# Redesigning a minibinder against ribosomal protein uL13

The target is large ribosomal subunit protein uL13 from the DPANN group.

Target sequence: MMKVIDATNLVLGRMATRVAKLALSGEEVAVVNCEKAVISGRQNSIVARYKAREVRATPFRGPRRRRHPERIVKRAIRGMLPAGKWTENSRGRLAFGRVKCYLGIPTEFKDKPLETIEKASFLKVTTPYYLTIEKLSQLLKGGHN

Starting binder sequence: DEKEEREIRRALRDLRRKLRRLRRARRRGKKGSKDVVDAEIALDRAFEDIMDAFEKHRNSPVKFRILEEVDKLDDQVD

Backbone model:
């Protein structure tokens, strides 16, 4: 019933698009190993983009909570989902409620088959420039020094 | 409204452009060349720009249709 997706080596933006589509189709989705997802590009460019996102309104409280890897991933998925005040917006809100994001693999999913999204795999990308979500989280937390 | 839709559609056009750039670079370049690497990064950034546009214009109803278009483009990357 619940689809458990291993975020390891998945490119965040492409993974978020696919997870959003699954959630909109009615599937319950758990994204595990969120810290092991990646963003391609140069470190300074990525950090600047994610710092800019912190200043915009967000459903998560407090800047330190927004910097946790599972919150970074969940926000990326939320960013792909339509949201609003009208009838169609209930689809996006319900879809977002179907998505849970985790560090590592929680005990409740230990015995479940983990799935991947081959189209989002960083292993098929040739660029050597990337940043894991774990490292991004560390850089965002250190950035307020 | 019209301004919100234009901004979101601009991000979608940018994604299409980056997909074409990547396809062109793959045909002309060796695997791992600078042009292919730069195009891969630009494409991933275009997906991030879609996320930013969607978040900025959270209440825009056009997002449902545009997400379908993004999904179709994502299927074409490989």
């Amino acid at each position: 019933m619940m689809k458990v997706i291993d975020a390891t080596n998945l490119v965040l933006g492409r993974m978020a698009t696919r997870v959003a589509k699954l959630a909109l189709s009615g599937e319950e989705v758990a994204v595990v190993n969120c810290e092991k997802a990646v963003i391609s590009g140069r470190q300074n460019s990525i950090v600047a983009r994610y710092k800019a996102r912190e200043v915009r309104a967000t459903p998560f409280r407090g800047p330190r909570r927004r910097r946790h890897p599972e919150r970074i991933v969940k926000r990326a998925i939320r960013g792909m989902l339509p949201a609003g005040k009208w009838t169609e917006n209930s689809r996006g809100r319900l879809a977002f409620g179907r998505v849970k994001c985790y560090l590592g693999i929680p005990t409740e999913f230990k015995d479940k088959p983990l799935e991947t999204i081959e189209k989002a795999s960083f292993l098929k990308v040739t660029t050597p420039y990337y940043l894991t979500i774990e490292k991004l989280s560390q850089l965002l937390k250190g950035g307020h020094n | 409204d019209e301004k919100e839709e234009r901004e979101i559609r601009r991000a979608l056009r940018d994604l299409r452009r980056k997909l074409r750039r990547l396809r062109r670079a793959r045909r002309r370049g060796k695997k791992g060349s600078k042009d292919v690497v730069d195009a891969e990064i630009a494409l991933d950034r275009a997906f991030e720009d879609i996320m930013d546009a969607f978040e900025k214009h959270r209440n825009s109803p056009v997002k449902f249709r545009i997400l379908e278009e993004v999904d179709k483009l994502d299927d074409q990357v490989d």

All structures and changes in binding described here come from computational prediction, and none has been measured at the bench.

## E55->M and K63->I

The mutant with E55->M in helix 2 and K63->I in helix 3 shows improved predicted binding. E55 forms a salt bridge with target R75, whereas methionine lies against both R75 and G79. Isoleucine gives up the lysine's hydrogen bond to the backbone of target L81 but stays against P82. This patch seems to suit nonpolar side chains, though neither replacement can be credited alone. Both are carried forward.

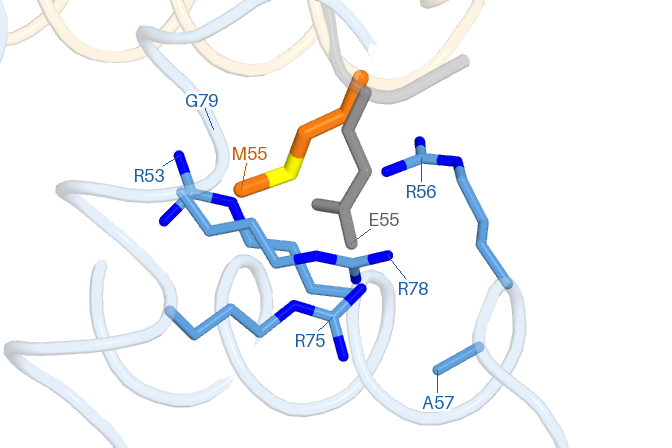
E55->M near target R75, R78 and G79, with the old side chain in gray, the new one in orange and target residues in blue. The close-ups each come from a single predicted structure, whose polar contacts are dashed; some don't hold up in repeat predictions, and the text doesn't count them.

## F47->L and D49->N

Computationally, the binder carrying F47->L and D49->N in helix 2 binds far less favorably than the best design so far. Leucine keeps the ring's contacts with target G13 and R14 and adds M80. Asparagine, however, loses the salt bridge to target R49 and finds no lasting partner, while binder D74 loses its bridge to target R14. Lost charge pairing is a plausible cause, but the missing ring may also matter. Neither replacement is kept.

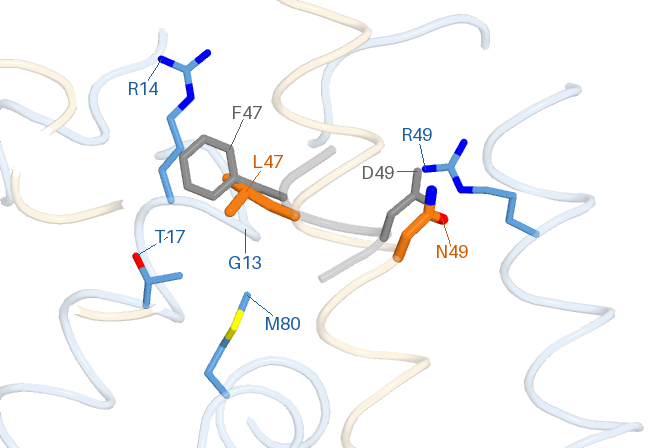
F47->L and D49->N with target G13, R14, R49 and M80.

## D49->P

Carrying D49->P, the binder is probably much weaker than the best design so far. Proline touches target R49 but cannot pair with its charge, and neighboring binder E48 loses its hydrogen bonds with target Y50 and R53. Proline also tends to distort a helix, so the damage may involve backbone as well as charge. D49 stays.

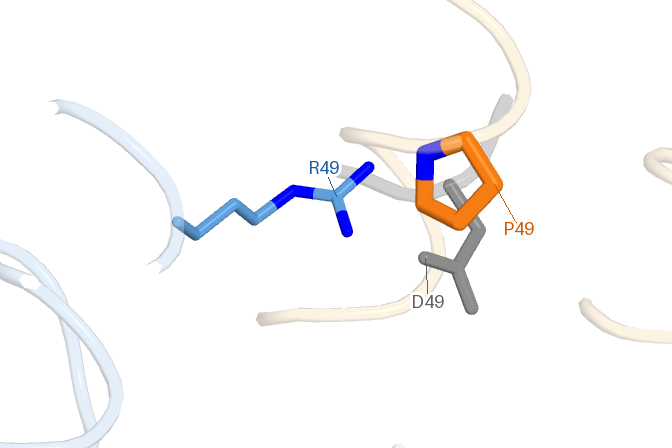
D49->P beside target R49.

## D44->H

Here D44->H, in helix 2, is examined, and predicted binding is essentially unaffected. Histidine preserves the aspartate's hydrogen bond to target S40 and spreads onto V11 and V125. The extra contact brings no evident gain, and D44 is retained.

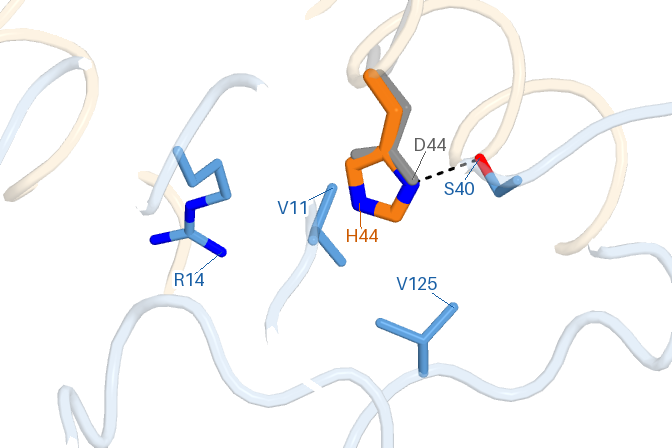
D44->H among target V11, R14, S40 and V125.

## F54->M and L67->I

The mutant with F54->M in helix 2 and L67->I in helix 3 shows reduced binding in the prediction. Methionine meets target M80, as the ring does. Position 67 shifts from target K21 to M80, L81 and P82, and binder F64 comes away from target L24 and R91. A beta-branched side chain may seat helix 3 less well, or flexible methionine may be a poor substitute for the ring. Both are dropped.

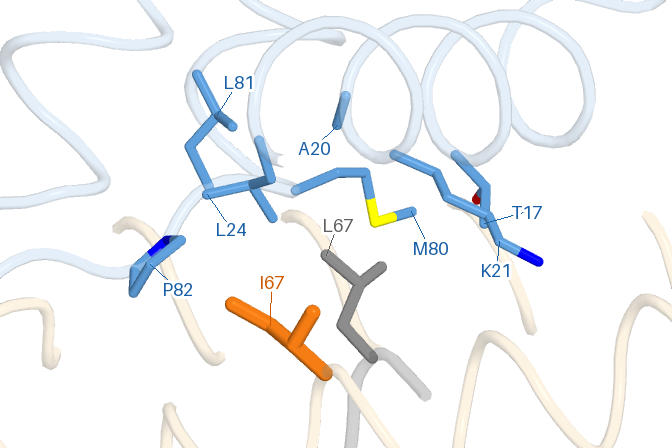
L67->I with target K21, L24, M80, L81 and P82.

## D74->N

In the computation, the binder carrying D74->N in helix 3 binds more favorably than the best design so far. The aspartate forms salt bridges with target R14 and R18, while asparagine rests against R14 and hydrogen bonds to its backbone. Elsewhere, binder M51 and M55 reach target R53, and binder L67 reaches target A20.

An amide can donate a hydrogen bond, which a carboxylate cannot. That may be why a neutral residue does better even beside arginines. N74 is carried forward.

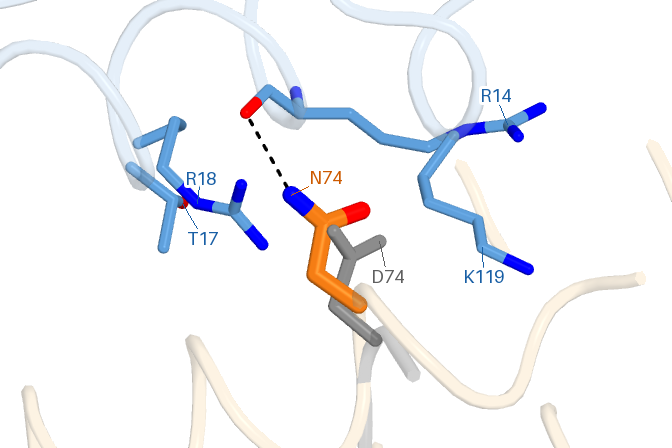
D74->N near target R14, T17 and R18.

## E40->Y and R58->W

With E40->Y in helix 2 and R58->W in the following loop, the binder is expected to be much weaker than the best design so far. E40 hydrogen bonds to the side chain of target T126 and the backbone of T126 and T127. Tyrosine keeps only the contact with target V125, and binder V37 loses target P128 and Y129. Tryptophan preserves the arginine's contacts with target A83, so suspicion falls mainly on position 40, although it is not tested alone. The pair is discarded.

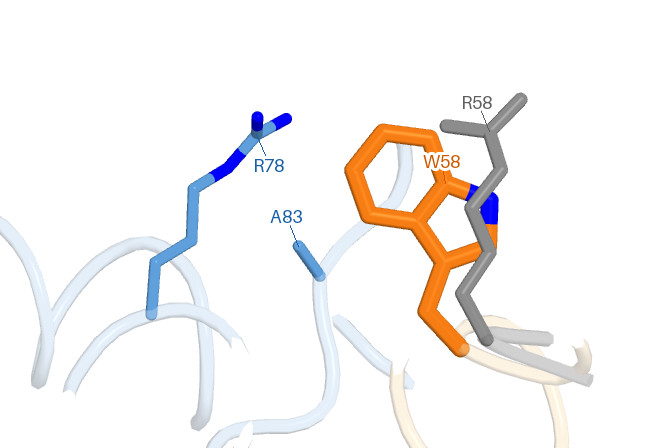
R58->W beside target R78 and A83.

## D44->N

The D44->N mutant shows about the same predicted binding as the best design so far. Asparagine keeps the hydrogen bond to target S40 and touches V11, while binder V37 and E40 lose some contact with the target loop from T126 to Y129. Taken with histidine, this suggests that position 44 can do without its charge while the hydrogen bond survives. D44 remains.

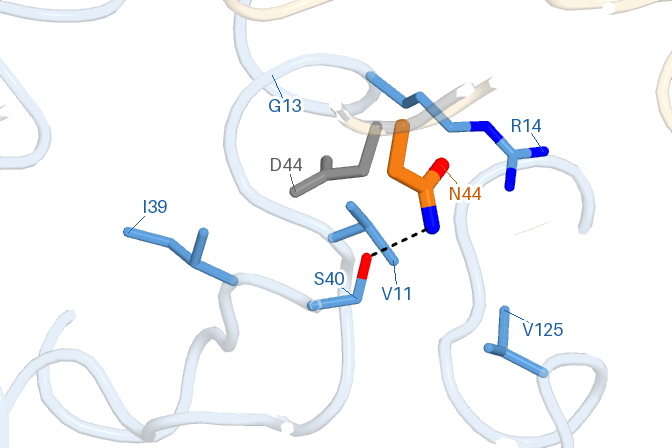
D44->N with target V11, R14 and S40.

## F64->H

Here the replacement is F64->H in helix 3, and modelled binding hardly changes. Phenylalanine sits against target L24, P82 and R91, whereas histidine only grazes the latter two. Losing that packing at so little cost suggests it contributes little. The histidine is not adopted.

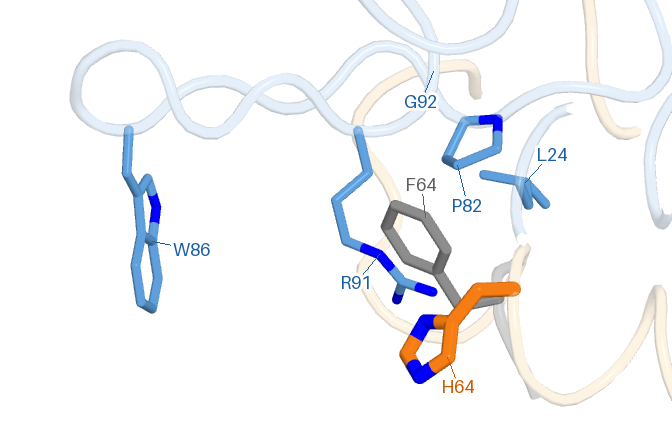
F64->H near target L24, P82 and R91.

## F64->Q

Computationally, the binder carrying F64->Q binds comparably to the best design so far. Glutamine leaves target P82, keeps L24 and hydrogen bonds to R91, while binder E68 loses its salt bridge to target K21. A polar side chain apparently serves here about as well as the ring, and F64 stays.

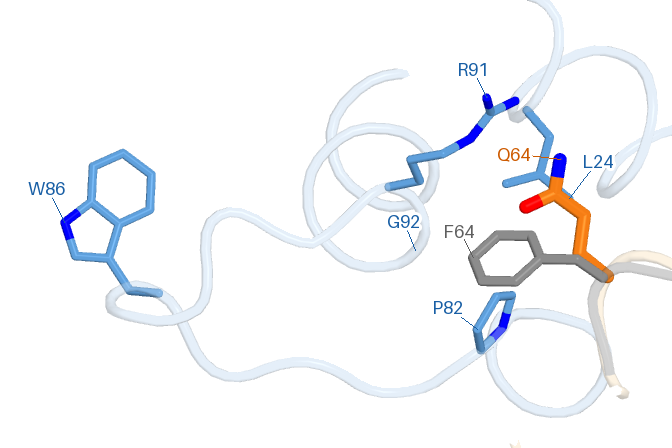
F64->Q with target L24, P82 and R91.

## N59->L and V77->L

Carrying N59->L in the loop and V77->L at the end of helix 3, the binder is predicted to be no different from the best design so far. N59 lies against target K85, while its replacement merely brushes A83 and G84. L77 firms up valine's marginal contact with target R14 and gains a backbone hydrogen bond with K119. The effects may cancel or may both be small, and neither replacement is kept.

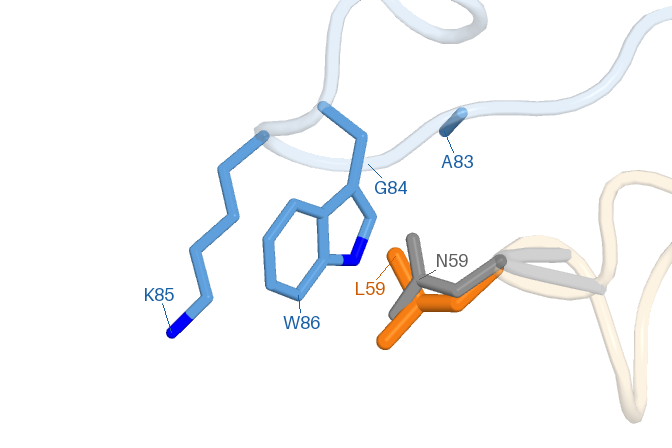
N59->L beside target A83, G84 and K85.

## F54->Y and S60->A

Here F54->Y in helix 2 is paired with S60->A in the loop, and predicted binding is sharply diminished. Tyrosine keeps target M80 and adds G79, but binder M51 and M55 lose target R53, and binder L67 loses target M80. Alanine gives up only a glancing contact with target P82. The new hydroxyl may disturb a snug nonpolar cluster, or the serine may help shape the loop. Both replacements are rejected.

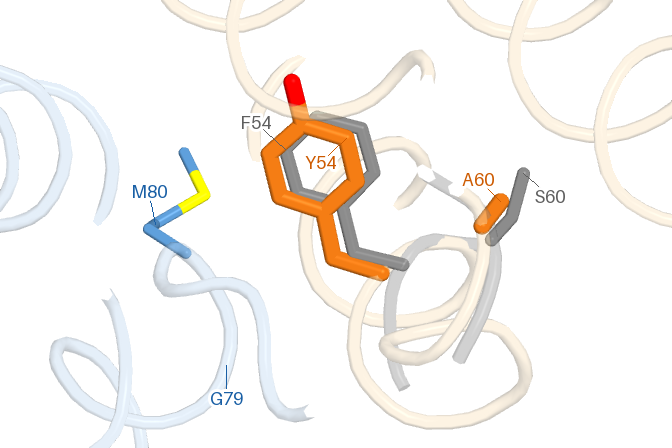
F54->Y and S60->A with target G79 and M80.

## K31->P and R45->S

The mutant with K31->P in the loop before helix 2 and R45->S within that helix shows improved computed binding. R45 holds a positive charge close to target R49, and serine replaces that encounter with hydrogen bonding to the same residue. Proline retains just a trace of the lysine's contact with target T126. Relief of repulsion is the simplest reading, though a stiffer loop could contribute. Both are carried forward.

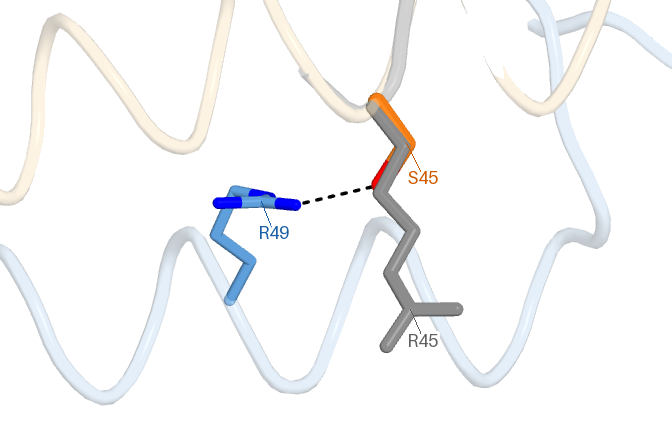
Binder R45->S beside target R49.

## F64->E and E68->D

As modelled, the binder carrying F64->E and E68->D in helix 3 binds on a par with the best design so far. E64 trades the contact with target P82 for a salt bridge to R91 and still touches L24. D68, though shorter than glutamate, maintains the bridge to target K21. The added charge pair yields no net benefit, and neither replacement is retained.

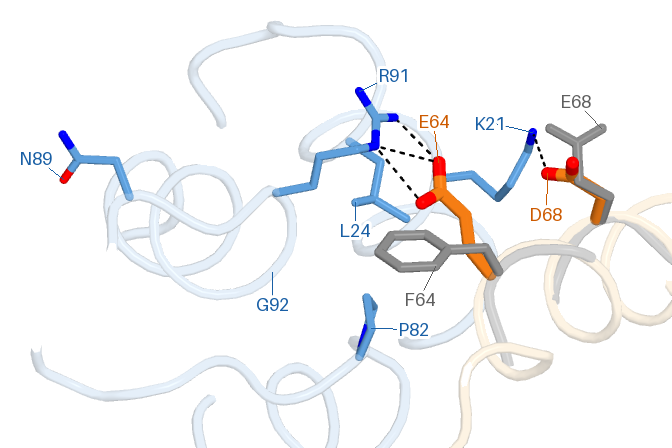
F64->E and E68->D with target K21, L24, P82 and R91.

## D71->V

With D71->V in helix 3, the binder is expected to be about as strong as the best design so far. Valine stays against target T17 and K21 but forfeits the salt bridges to R18 and K21, and binder L67 loses target A20, K21 and M80. The contacts do not explain why this costs so little. D71 stays.

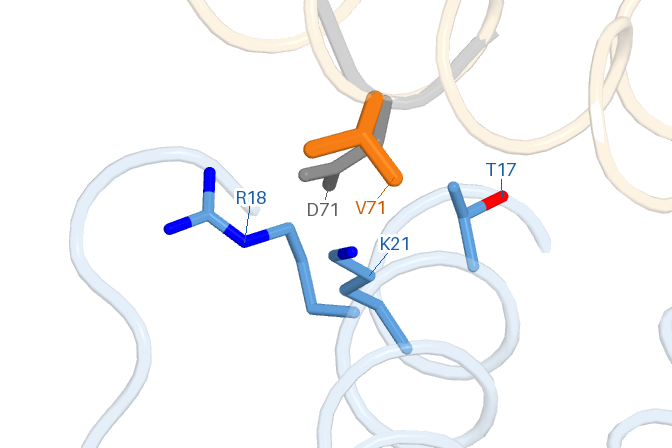
D71->V near target T17, R18 and K21.

## L43->F and F64->E

Here L43->F in helix 2 accompanies F64->E, and predicted binding is largely unaffected. L43 has no persistent target contact, whereas phenylalanine reaches target R14. E64 again pairs with target R91. Binder N74 loses its hydrogen bond to the target R14 backbone, which might offset any gain. The pair is not kept.

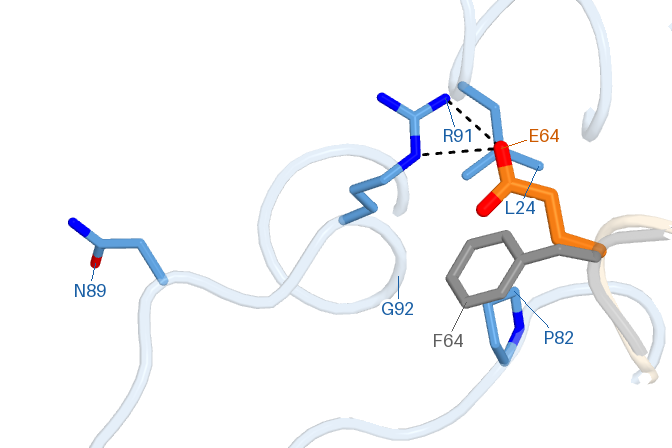
F64->E among target L24, P82 and R91.

## The final design and what the target favors

The best design overall carries K31->P, R45->S, E55->M, K63->I and D74->N. It is predicted to bind far better than the starting design, and its interface is modelled with confidence.

Final binder sequence: DEKEEREIRRALRDLRRKLRRLRRARRRGKPGSKDVVDAEIALDSAFEDIMDAFMKHRNSPVIFRILEEVDKLNDQVD

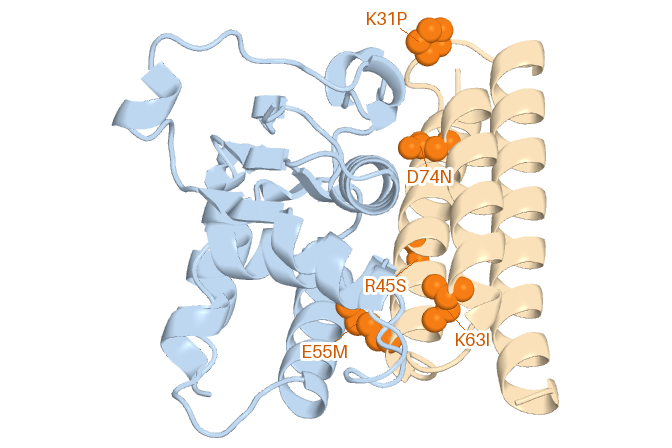
The final complex, with the target in pale blue, the binder in pale orange and side chains that differ from the start as orange spheres.

The predictions favor a helix 2 that meets target R49 and R53 with acids at binder positions 48, 49 and 52, and with a small, neutral hydrogen-bonding residue at 45. Toward one end, binder E40 and V37 hold the target loop from V125 to Y129, and position 44 accepts aspartate, asparagine or histidine as a partner for target S40. Toward the other, nonpolar binder M51, F54 and M55, joined by I63 and L67 from helix 3, cover the region around target G79, M80 and P82.

Although this surface is basic, the predictions do not reward every salt bridge. Binder position 74 does better as an amide, 71 tolerates valine, and 64 accepts aromatic, polar or acidic side chains. The clearest thing to avoid is proline at 49. Paired replacements also argue, less directly, against neutralizing 49, placing tyrosine at 40 or a positive charge at 45, and altering F47, F54 or L67.